# Reading an antibody interface with a bacterial acyl-CoA-binding protein

The starting design is an antibody Fv that sits across several helices of a bacterial acyl-CoA-binding protein and a loop between them. Its heavy chain (HC) covers the helices and reaches the loop, where the light chain (LC) joins it.

Target sequence: MVDLKTQFESAAQEAQRLPKKPDNDTLLRLYALYKQATIGNATGKRPGFTDPVGRAKFDAWEKIKGMTAEQAMQKYIELVNQLKSS

Starting design: VH: QVQLQQSGPRLVRPSQTLSLTCAISGDSVSNSDLAWSWIRQSPSRGLEWLGRTYYQVKWFNDYAVSVKSRITVNPDTSRNQFTLQLNSVTPEDTALYYCARSPAFPLGWLHLILDYWGQGTLVTVSS VL: QSALTQPASVSGSPGQSITISCTGTSSDIGGGDFVNWYQQHPDKAPKVLLYEVSKRPSGVSSRFSGSKSGNTASLTISGLQAEDQADYHCSSYAGFSLWVFGGGTKLTVL

The predicted pose of the binder on its target:
Amino acid sequence: MVDLKTQFESAAQEAQRLPKKPDNDTLLRLYALYKQATIGNATGKRPGFTDPVGRAKFDAWEKIKGMTAEQAMQKYIELVNQLKSS
Amino acid sequence: QVQLQQSGPRLVRPSQTLSLTCAISGDSVSNSDLAWSWIRQSPSRGLEWLGRTYYQVKWFNDYAVSVKSRITVNPDTSRNQFTLQLNSVTPEDTALYYCARSPAFPLGWLHLILDYWGQGTLVTVSS
Amino acid sequence: QSALTQPASVSGSPGQSITISCTGTSSDIGGGDFVNWYQQHPDKAPKVLLYEVSKRPSGVSSRFSGSKSGNTASLTISGLQAEDQADYHCSSYAGFSLWVFGGGTKLTVL
């Protein structure tokens, strides 16, 4: 059976191969799950108001603080699978 | 301060491999917020995206259908560069070749926004 | 994959507005908001002018605006100036990690 990390790596590739762009809220959720799965909890300073994309990314990541890498990988895989079937 | 510097031969014979290098300063080829592309331009075809390399959980590539069977784009993290190899070239591969940077997944997935370009390398394929 | 269709050339006088079209299919332009525009002056690399149909990067004049209807995207340049004389290229996501460009439009300012 394919292990979780291998499934996550496949999902990361498939996220770049979707037939249509996901909306921005979905892209932020994918980003947050990816960062939580690969780095862990958000740390450092929140980007300034002159960088609104950076702020949105940091806020989405910080919102899931405490989620384990395994949980984040599983949710990432599930979200990509949903996007592939839509 | 991001700069892309191209190098490689300008004349390649038919059936050989076209090889170009793009050296990066002011950024890292392994930056997971970015992707690194090759584009070419010719009078008959205009601009043509060839492919890209990027690092997410591992290295990935995406290639245009028109060249997918002949193209390889490789990163070189030790030299902070990436390369284009195009096999079995014909005179139809004569073009001005550019390397370029774009945002990558997840918000970089948004599209191919080529915000920094190399200086261009005119490659002629002839006997 | 076939290229996106742009007019080969357009022209206008200083101070006028002009529009450059970029037509594709439901699989590319019609499929989302992944349309970019690039300006290219002679002997220079292209420069991103608009992204996501109508968004301007920092430093791009508000004289450049973009729109999309169905399978056609449009670039509008208002208050035409001599330095706007250049080639203009559209691009779009075409699904499944494929990206396509239009054939390019040469703008002449008379």

Numbering runs sequentially along each chain. Antibody residues carry an HC or LC label, and unlabelled residues belong to the target. CDR-H1 reaches Lys57, CDR-H2 lies over the helical surface around Glu9, Gln13 and Tyr34, and CDR-H3 settles between Gln16 and the hydrophobic stretch from Leu27 to Tyr31. The LC meets the loop running from Arg17 to Pro22.

All structures here are computed, and every effect on binding is judged from those models rather than measured. Each mutant is compared with the baseline, the best design up to that point.

## 1. LC p.Tyr93Arg

LC Tyr93 in CDR-L3 hydrogen-bonds to the backbone of Leu18. Replacing it with arginine is predicted to destabilize the complex, so the baseline stands. The mutant cannot be placed reliably on the target, which leaves its contacts unknown. A positive charge may be unwelcome beside a loop carrying Arg17, Lys20 and Lys21.

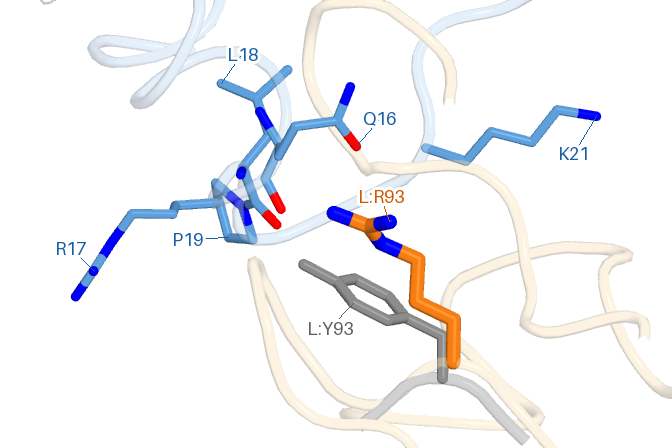
LC p.Tyr93Arg is overlaid on the earlier pose, with the old side chain gray, the new one orange, and target residues including Arg17, Leu18 and Lys21 blue. Dashes in these pictures mark polar contacts in a single prediction; the description keeps to bonds found in a majority of the models.

## 2. HC p.Asp33Glu

HC Asp33 in CDR-H1 forms a salt bridge with Lys57, and glutamate offers the same charge on a longer arm. The predicted effect is positive, and this mutant becomes the baseline. The salt bridge persists, while the backbone of HC Phe105 gains a hydrogen bond to Gln16. The extra reach may let the charges pair while CDR-H3 settles more comfortably.

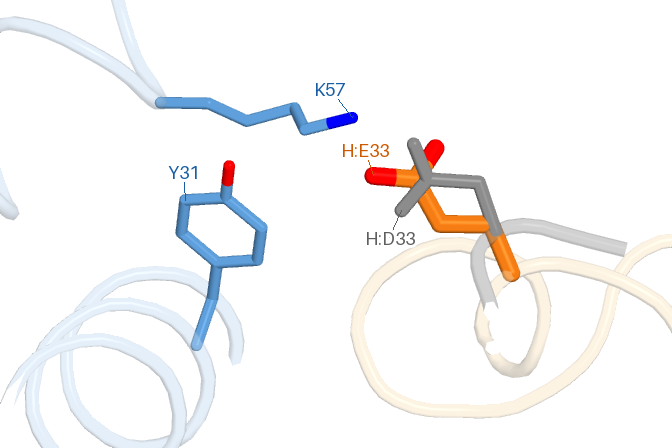
HC p.Asp33Glu is shown with target Tyr31 and Lys57.

## 3. HC p.Leu110Phe

HC Leu110 in CDR-H3 rests against Leu27. Phenylalanine is predicted to be tolerated without benefit, so leucine stays. The ring lies against Lys21 and Pro22 instead. Among other shifts, the HC Leu107 backbone gains a hydrogen bond to Lys57 while HC Glu33 loses its salt bridge, suggesting that gains and losses cancel.

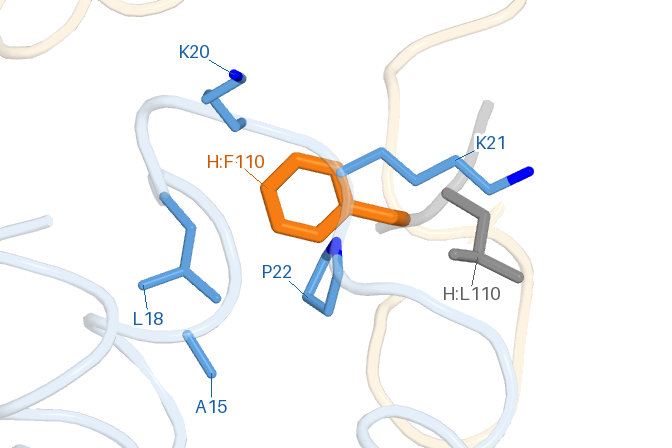
HC p.Leu110Phe appears near target Lys20, Lys21 and Pro22, with the old binder overlaid on the new pose.

## 4. HC p.Ala104Ser

Serine adds a hydroxyl to HC Ala104, a CDR-H3 residue that only grazes Gln16. The predicted effect is neutral, and the mutation is not kept. Serine finds no lasting partner on the target, and Gln16 trades its contacts with HC Phe105 for contact with HC Leu110. Either small side chain seems acceptable here.

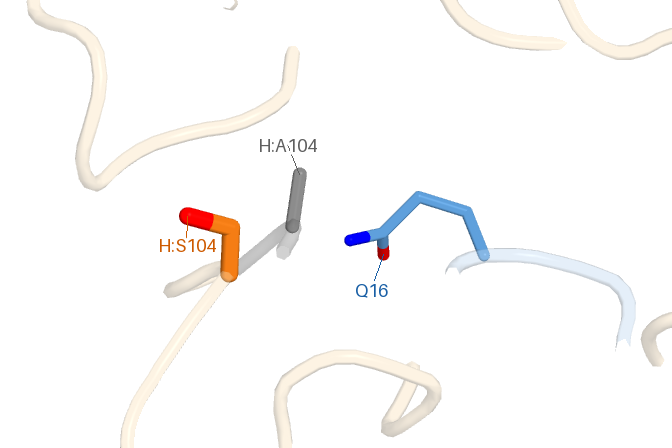
HC p.Ala104Ser is shown beside target Gln16.

## 5. HC p.Val57Tyr

HC Val57 in CDR-H2 nestles among Phe8, Glu9 and Tyr34, and its backbone hydrogen-bonds to Tyr34. Tyrosine here is predicted to be damaging, so valine remains. The new side chain touches Glu9 and bonds to its backbone, but the contacts with Phe8 and Tyr34 disappear. The ring is probably too large for the niche that valine fills.

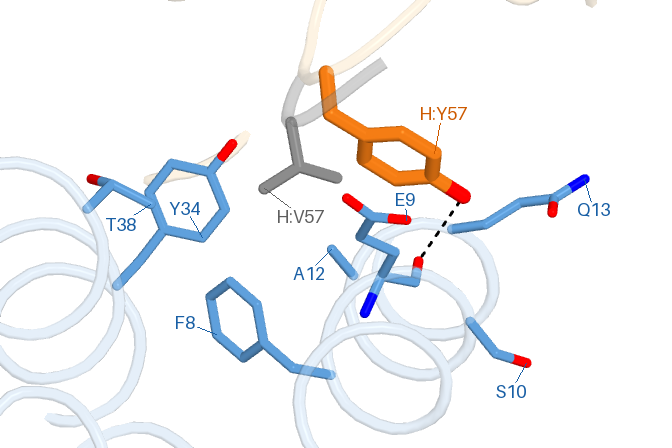
HC p.Val57Tyr is drawn among target residues including Phe8, Glu9 and Tyr34.

## 6. HC p.Phe105Gly

HC Phe105 in CDR-H3 contacts Ala15, Gln16, Leu30 and Tyr76, with its backbone hydrogen-bonded to Gln16. Glycine removes the side chain altogether. This is predicted to stabilize the complex, and the mutation is carried forward.

The backbone bond survives. HC Arg52 now bonds to the Gln16 backbone, HC Asp62 bonds to Gln13, and contacts around Arg17 rearrange. A plausible reading is that the ring, despite touching so much, holds neighbouring residues away from their partners.

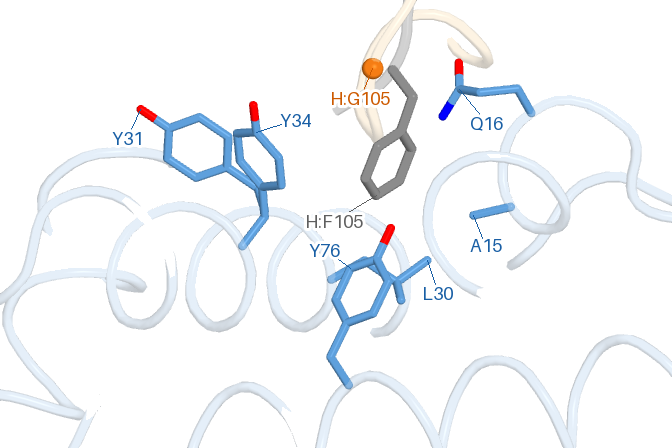
HC p.Phe105Gly is shown with target residues including Ala15, Gln16, Leu30 and Tyr76.

## 7. HC p.Pro106Leu

Next along CDR-H3, HC Pro106 leans on Leu30 and Tyr31. With leucine, the predicted effect is strongly negative, and the baseline keeps proline. Leucine contacts Leu27, Leu28 and Lys57 instead, and HC Trp109 loses its hydrogen bond to the Ala15 backbone. Proline restricts backbone rotation, so it likely maintains a loop shape on which other contacts depend.

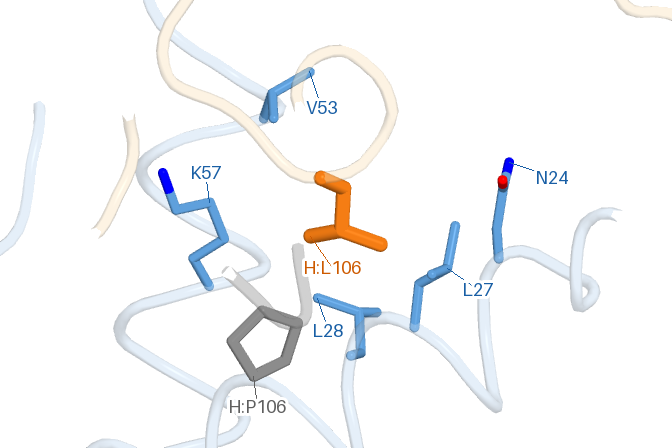
HC p.Pro106Leu appears near target Leu27, Leu28 and Lys57, with the old binder overlaid on the new pose.

## 8. HC p.Ser32Asp

HC Ser32 in CDR-H1 makes only glancing contact with Tyr34. Aspartate is predicted to be advantageous and joins the baseline. It hydrogen-bonds to Tyr34, as the HC Val57 backbone now does again. A carboxylate reaches farther than serine and is a good acceptor for a tyrosine hydroxyl, which apparently outweighs a new, close approach between the positive charges of LC Lys55 and target Lys21.

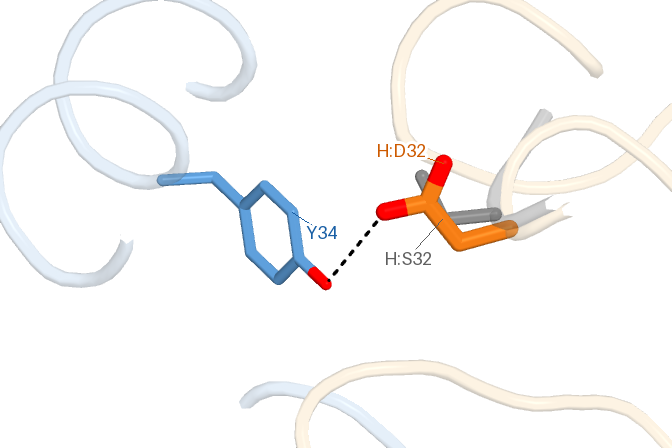
HC p.Ser32Asp is shown beside target Tyr34.

## 9. HC p.Tyr54Thr

HC Tyr54 in CDR-H2 lies against Gln16. The much smaller threonine is predicted to leave the complex about as stable as before, and the baseline is unchanged. Threonine makes no persistent target contact and HC Arg52 loses its bond to Gln16, but HC Phe60 shifts onto Gln16 and Arg17, and HC Gln56 meets Ala12. These neighbours may compensate for the missing ring.

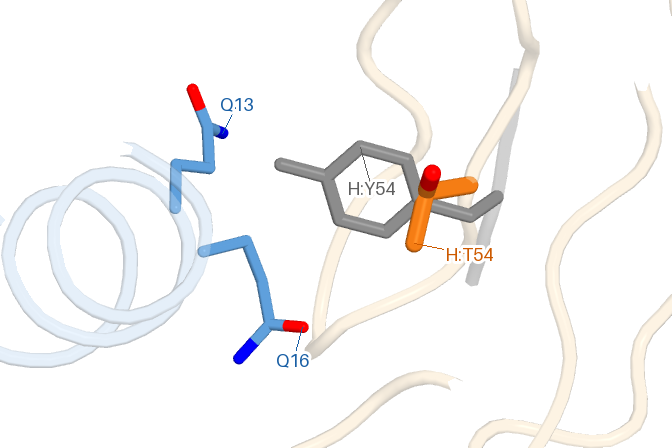
HC p.Tyr54Thr is drawn with target Gln13 and Gln16.

## 10. HC p.Trp109Met

HC Trp109 in CDR-H3 hydrogen-bonds to the Ala15 backbone and touches Gln16, Leu18, Lys21, Pro22 and Leu27. Methionine is predicted to destabilize the complex severely and is not adopted. It reaches only Gln16 and Leu18, and the salt bridge from LC Glu52 to Lys21 is also lost. Hydrophobicity alone seems insufficient, since methionine has neither the broad face of an indole nor its NH donor.

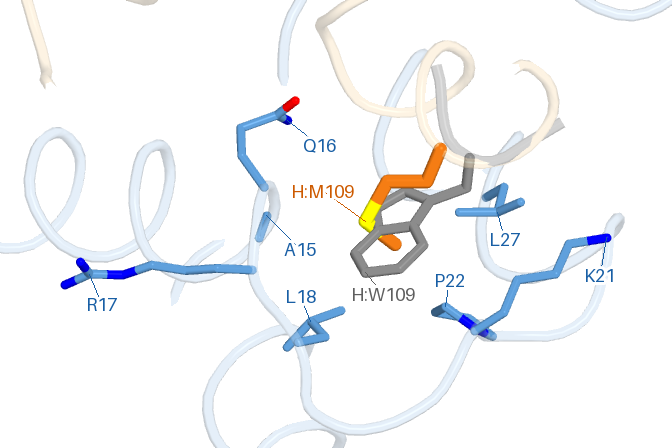
HC p.Trp109Met is shown among target residues including Ala15, Gln16, Leu18 and Pro22.

## 11. HC p.Trp109Glu

The same tryptophan, bonded to Ala15 and lying between the target loop and Leu27, now becomes glutamate. The mutation is predicted to be highly damaging, so tryptophan stays. The modelling yields no dependable arrangement from which to read contacts. Even with Lys21 nearby, a carboxylate is probably a poor substitute for a large ring in a mostly nonpolar site.

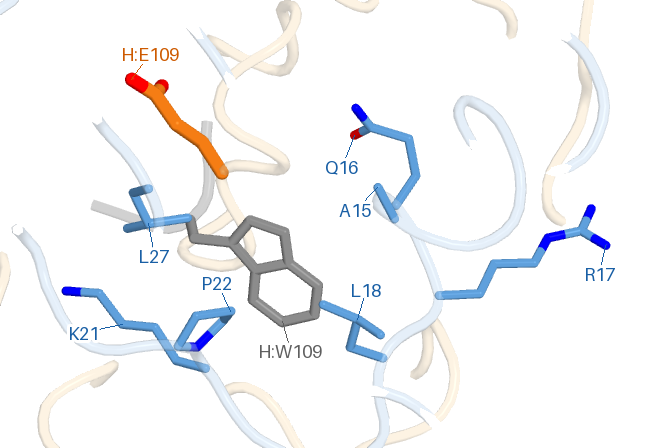
HC p.Trp109Glu is shown among target residues including Ala15, Leu18, Lys21 and Leu27.

## 12. HC p.Phe60Ser

HC Phe60 in CDR-H2 spans Glu9 and Gln13, a helical turn apart. Serine has a negative predicted effect and is set aside. It touches only Gln13, and HC Asn61 and HC Asp62 lose their hydrogen bonds to that residue. The ring may steady this segment against the helix in a way that new contacts from HC Gln56 and HC Val57 cannot replace.

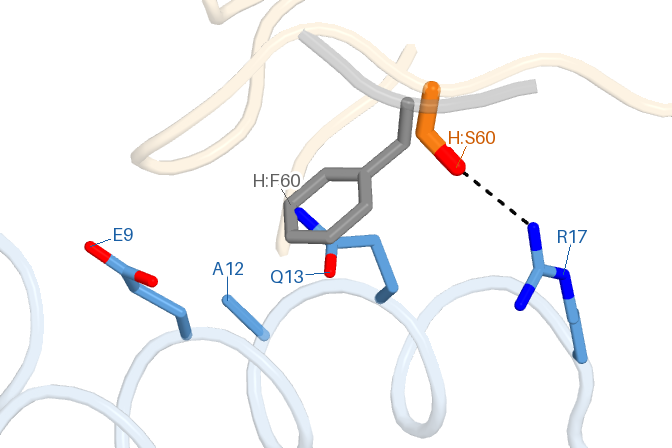
HC p.Phe60Ser is drawn with target Glu9, Ala12, Gln13 and Arg17.

## 13. HC p.Arg52Ser

HC Arg52 in CDR-H2 donates a hydrogen bond to the Gln16 backbone. Shortening it to serine is predicted to destabilize the complex greatly, and arginine is retained. Serine has no consistent contact with the target, and neighbouring CDR-H2 residues lose contacts with Glu9, Gln13 and Tyr34. Arginine's long reach probably helps to seat the whole loop.

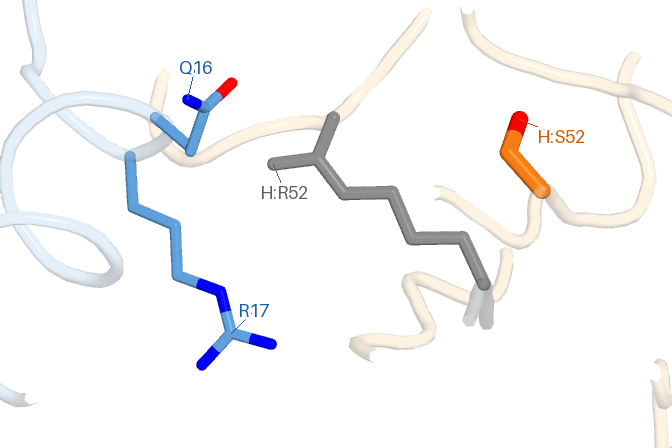
HC p.Arg52Ser is shown with target Gln16 and Arg17.

## 14. HC p.Gly105Val

HC Gly105 bonds to Gln16 through its backbone, and valine puts a compact hydrophobic side chain at this position. The predicted effect is strongly negative, so glycine stays. Valine touches Gln16, but the backbone bond is lost, as is the bond from HC Arg52. Since glycine outranks both phenylalanine and valine, the position seems to need either the clearance or the backbone freedom that glycine provides.

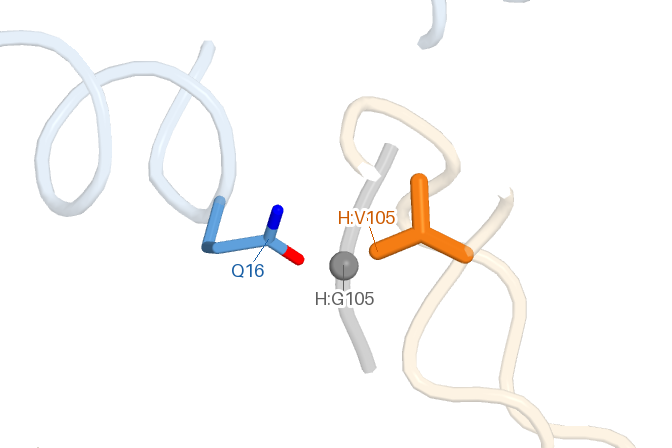
HC p.Gly105Val is shown beside target Gln16.

## 15. HC p.Leu107Phe

HC Leu107 in CDR-H3 fits against Leu27, Leu28, Tyr31 and Lys57. Phenylalanine is predicted to be very damaging, and leucine is kept. The ring touches the same residues, so the contacts do not explain the result. A poorer match in shape is one possibility.

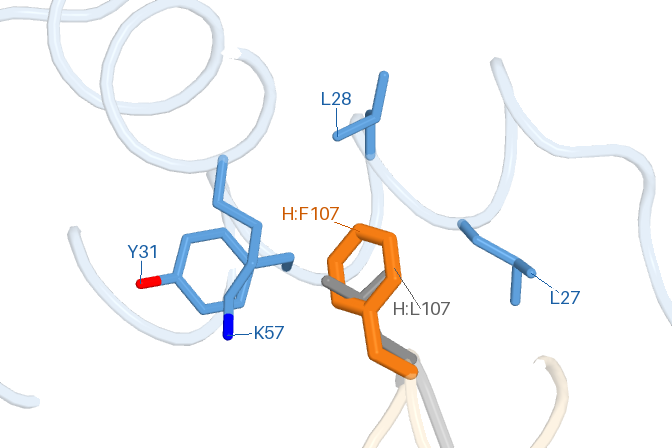
HC p.Leu107Phe is drawn with target Leu27, Leu28, Tyr31 and Lys57.

## The final design

The best design in the series carries HC p.Ser32Asp/p.Asp33Glu/p.Phe105Gly. Relative to the start, the predicted effect is strongly positive, and the interface is modelled with confidence.

Final design: VH: QVQLQQSGPRLVRPSQTLSLTCAISGDSVSNDELAWSWIRQSPSRGLEWLGRTYYQVKWFNDYAVSVKSRITVNPDTSRNQFTLQLNSVTPEDTALYYCARSPAGPLGWLHLILDYWGQGTLVTVSS VL: QSALTQPASVSGSPGQSITISCTGTSSDIGGGDFVNWYQQHPDKAPKVLLYEVSKRPSGVSSRFSGSKSGNTASLTISGLQAEDQADYHCSSYAGFSLWVFGGGTKLTVL

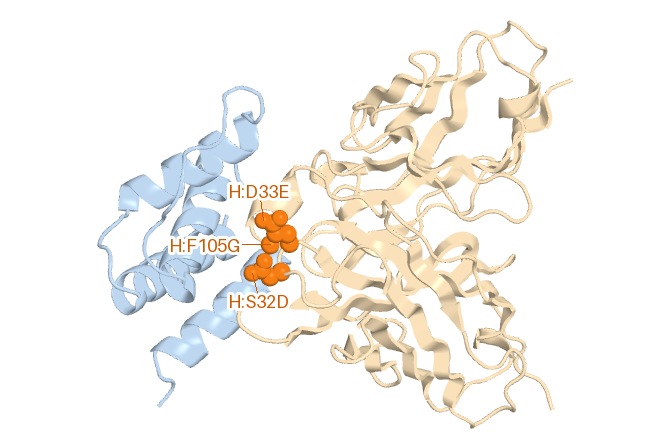
The whole final complex shows the target in pale blue and the binder in pale orange, with orange spheres marking the side chains that differ from the start.

## What this target wants from a binder

The predictions favor a closely fitted hydrophobic centre in CDR-H3. HC Pro106 and HC Leu107 cover the helix from Leu27 to Tyr31, while HC Trp109 supplies a broad ring against the target loop and a donor for the Ala15 backbone. At HC position 105, glycine is preferred, probably because it allows a close approach to Gln16.

Around this centre, the models favor acidic residues in CDR-H1, with HC Asp32 facing Tyr34 and HC Glu33 facing Lys57. CDR-H2 does best with the long donor HC Arg52, the compact HC Val57 and the aromatic HC Phe60, while LC Tyr93 suits the backbone of the target's basic loop. HC positions 54, 104 and 110 each tolerate the one alternative tried.

The predictions argue against added bulk at HC positions 57, 105 and 107, against giving up the proline or tryptophan at the CDR-H3 centre, against trimming HC Arg52 or HC Phe60 to serine, and against arginine at LC position 93. Throughout, a side chain's fit with its neighbours appears to matter more than how much of the target it touches.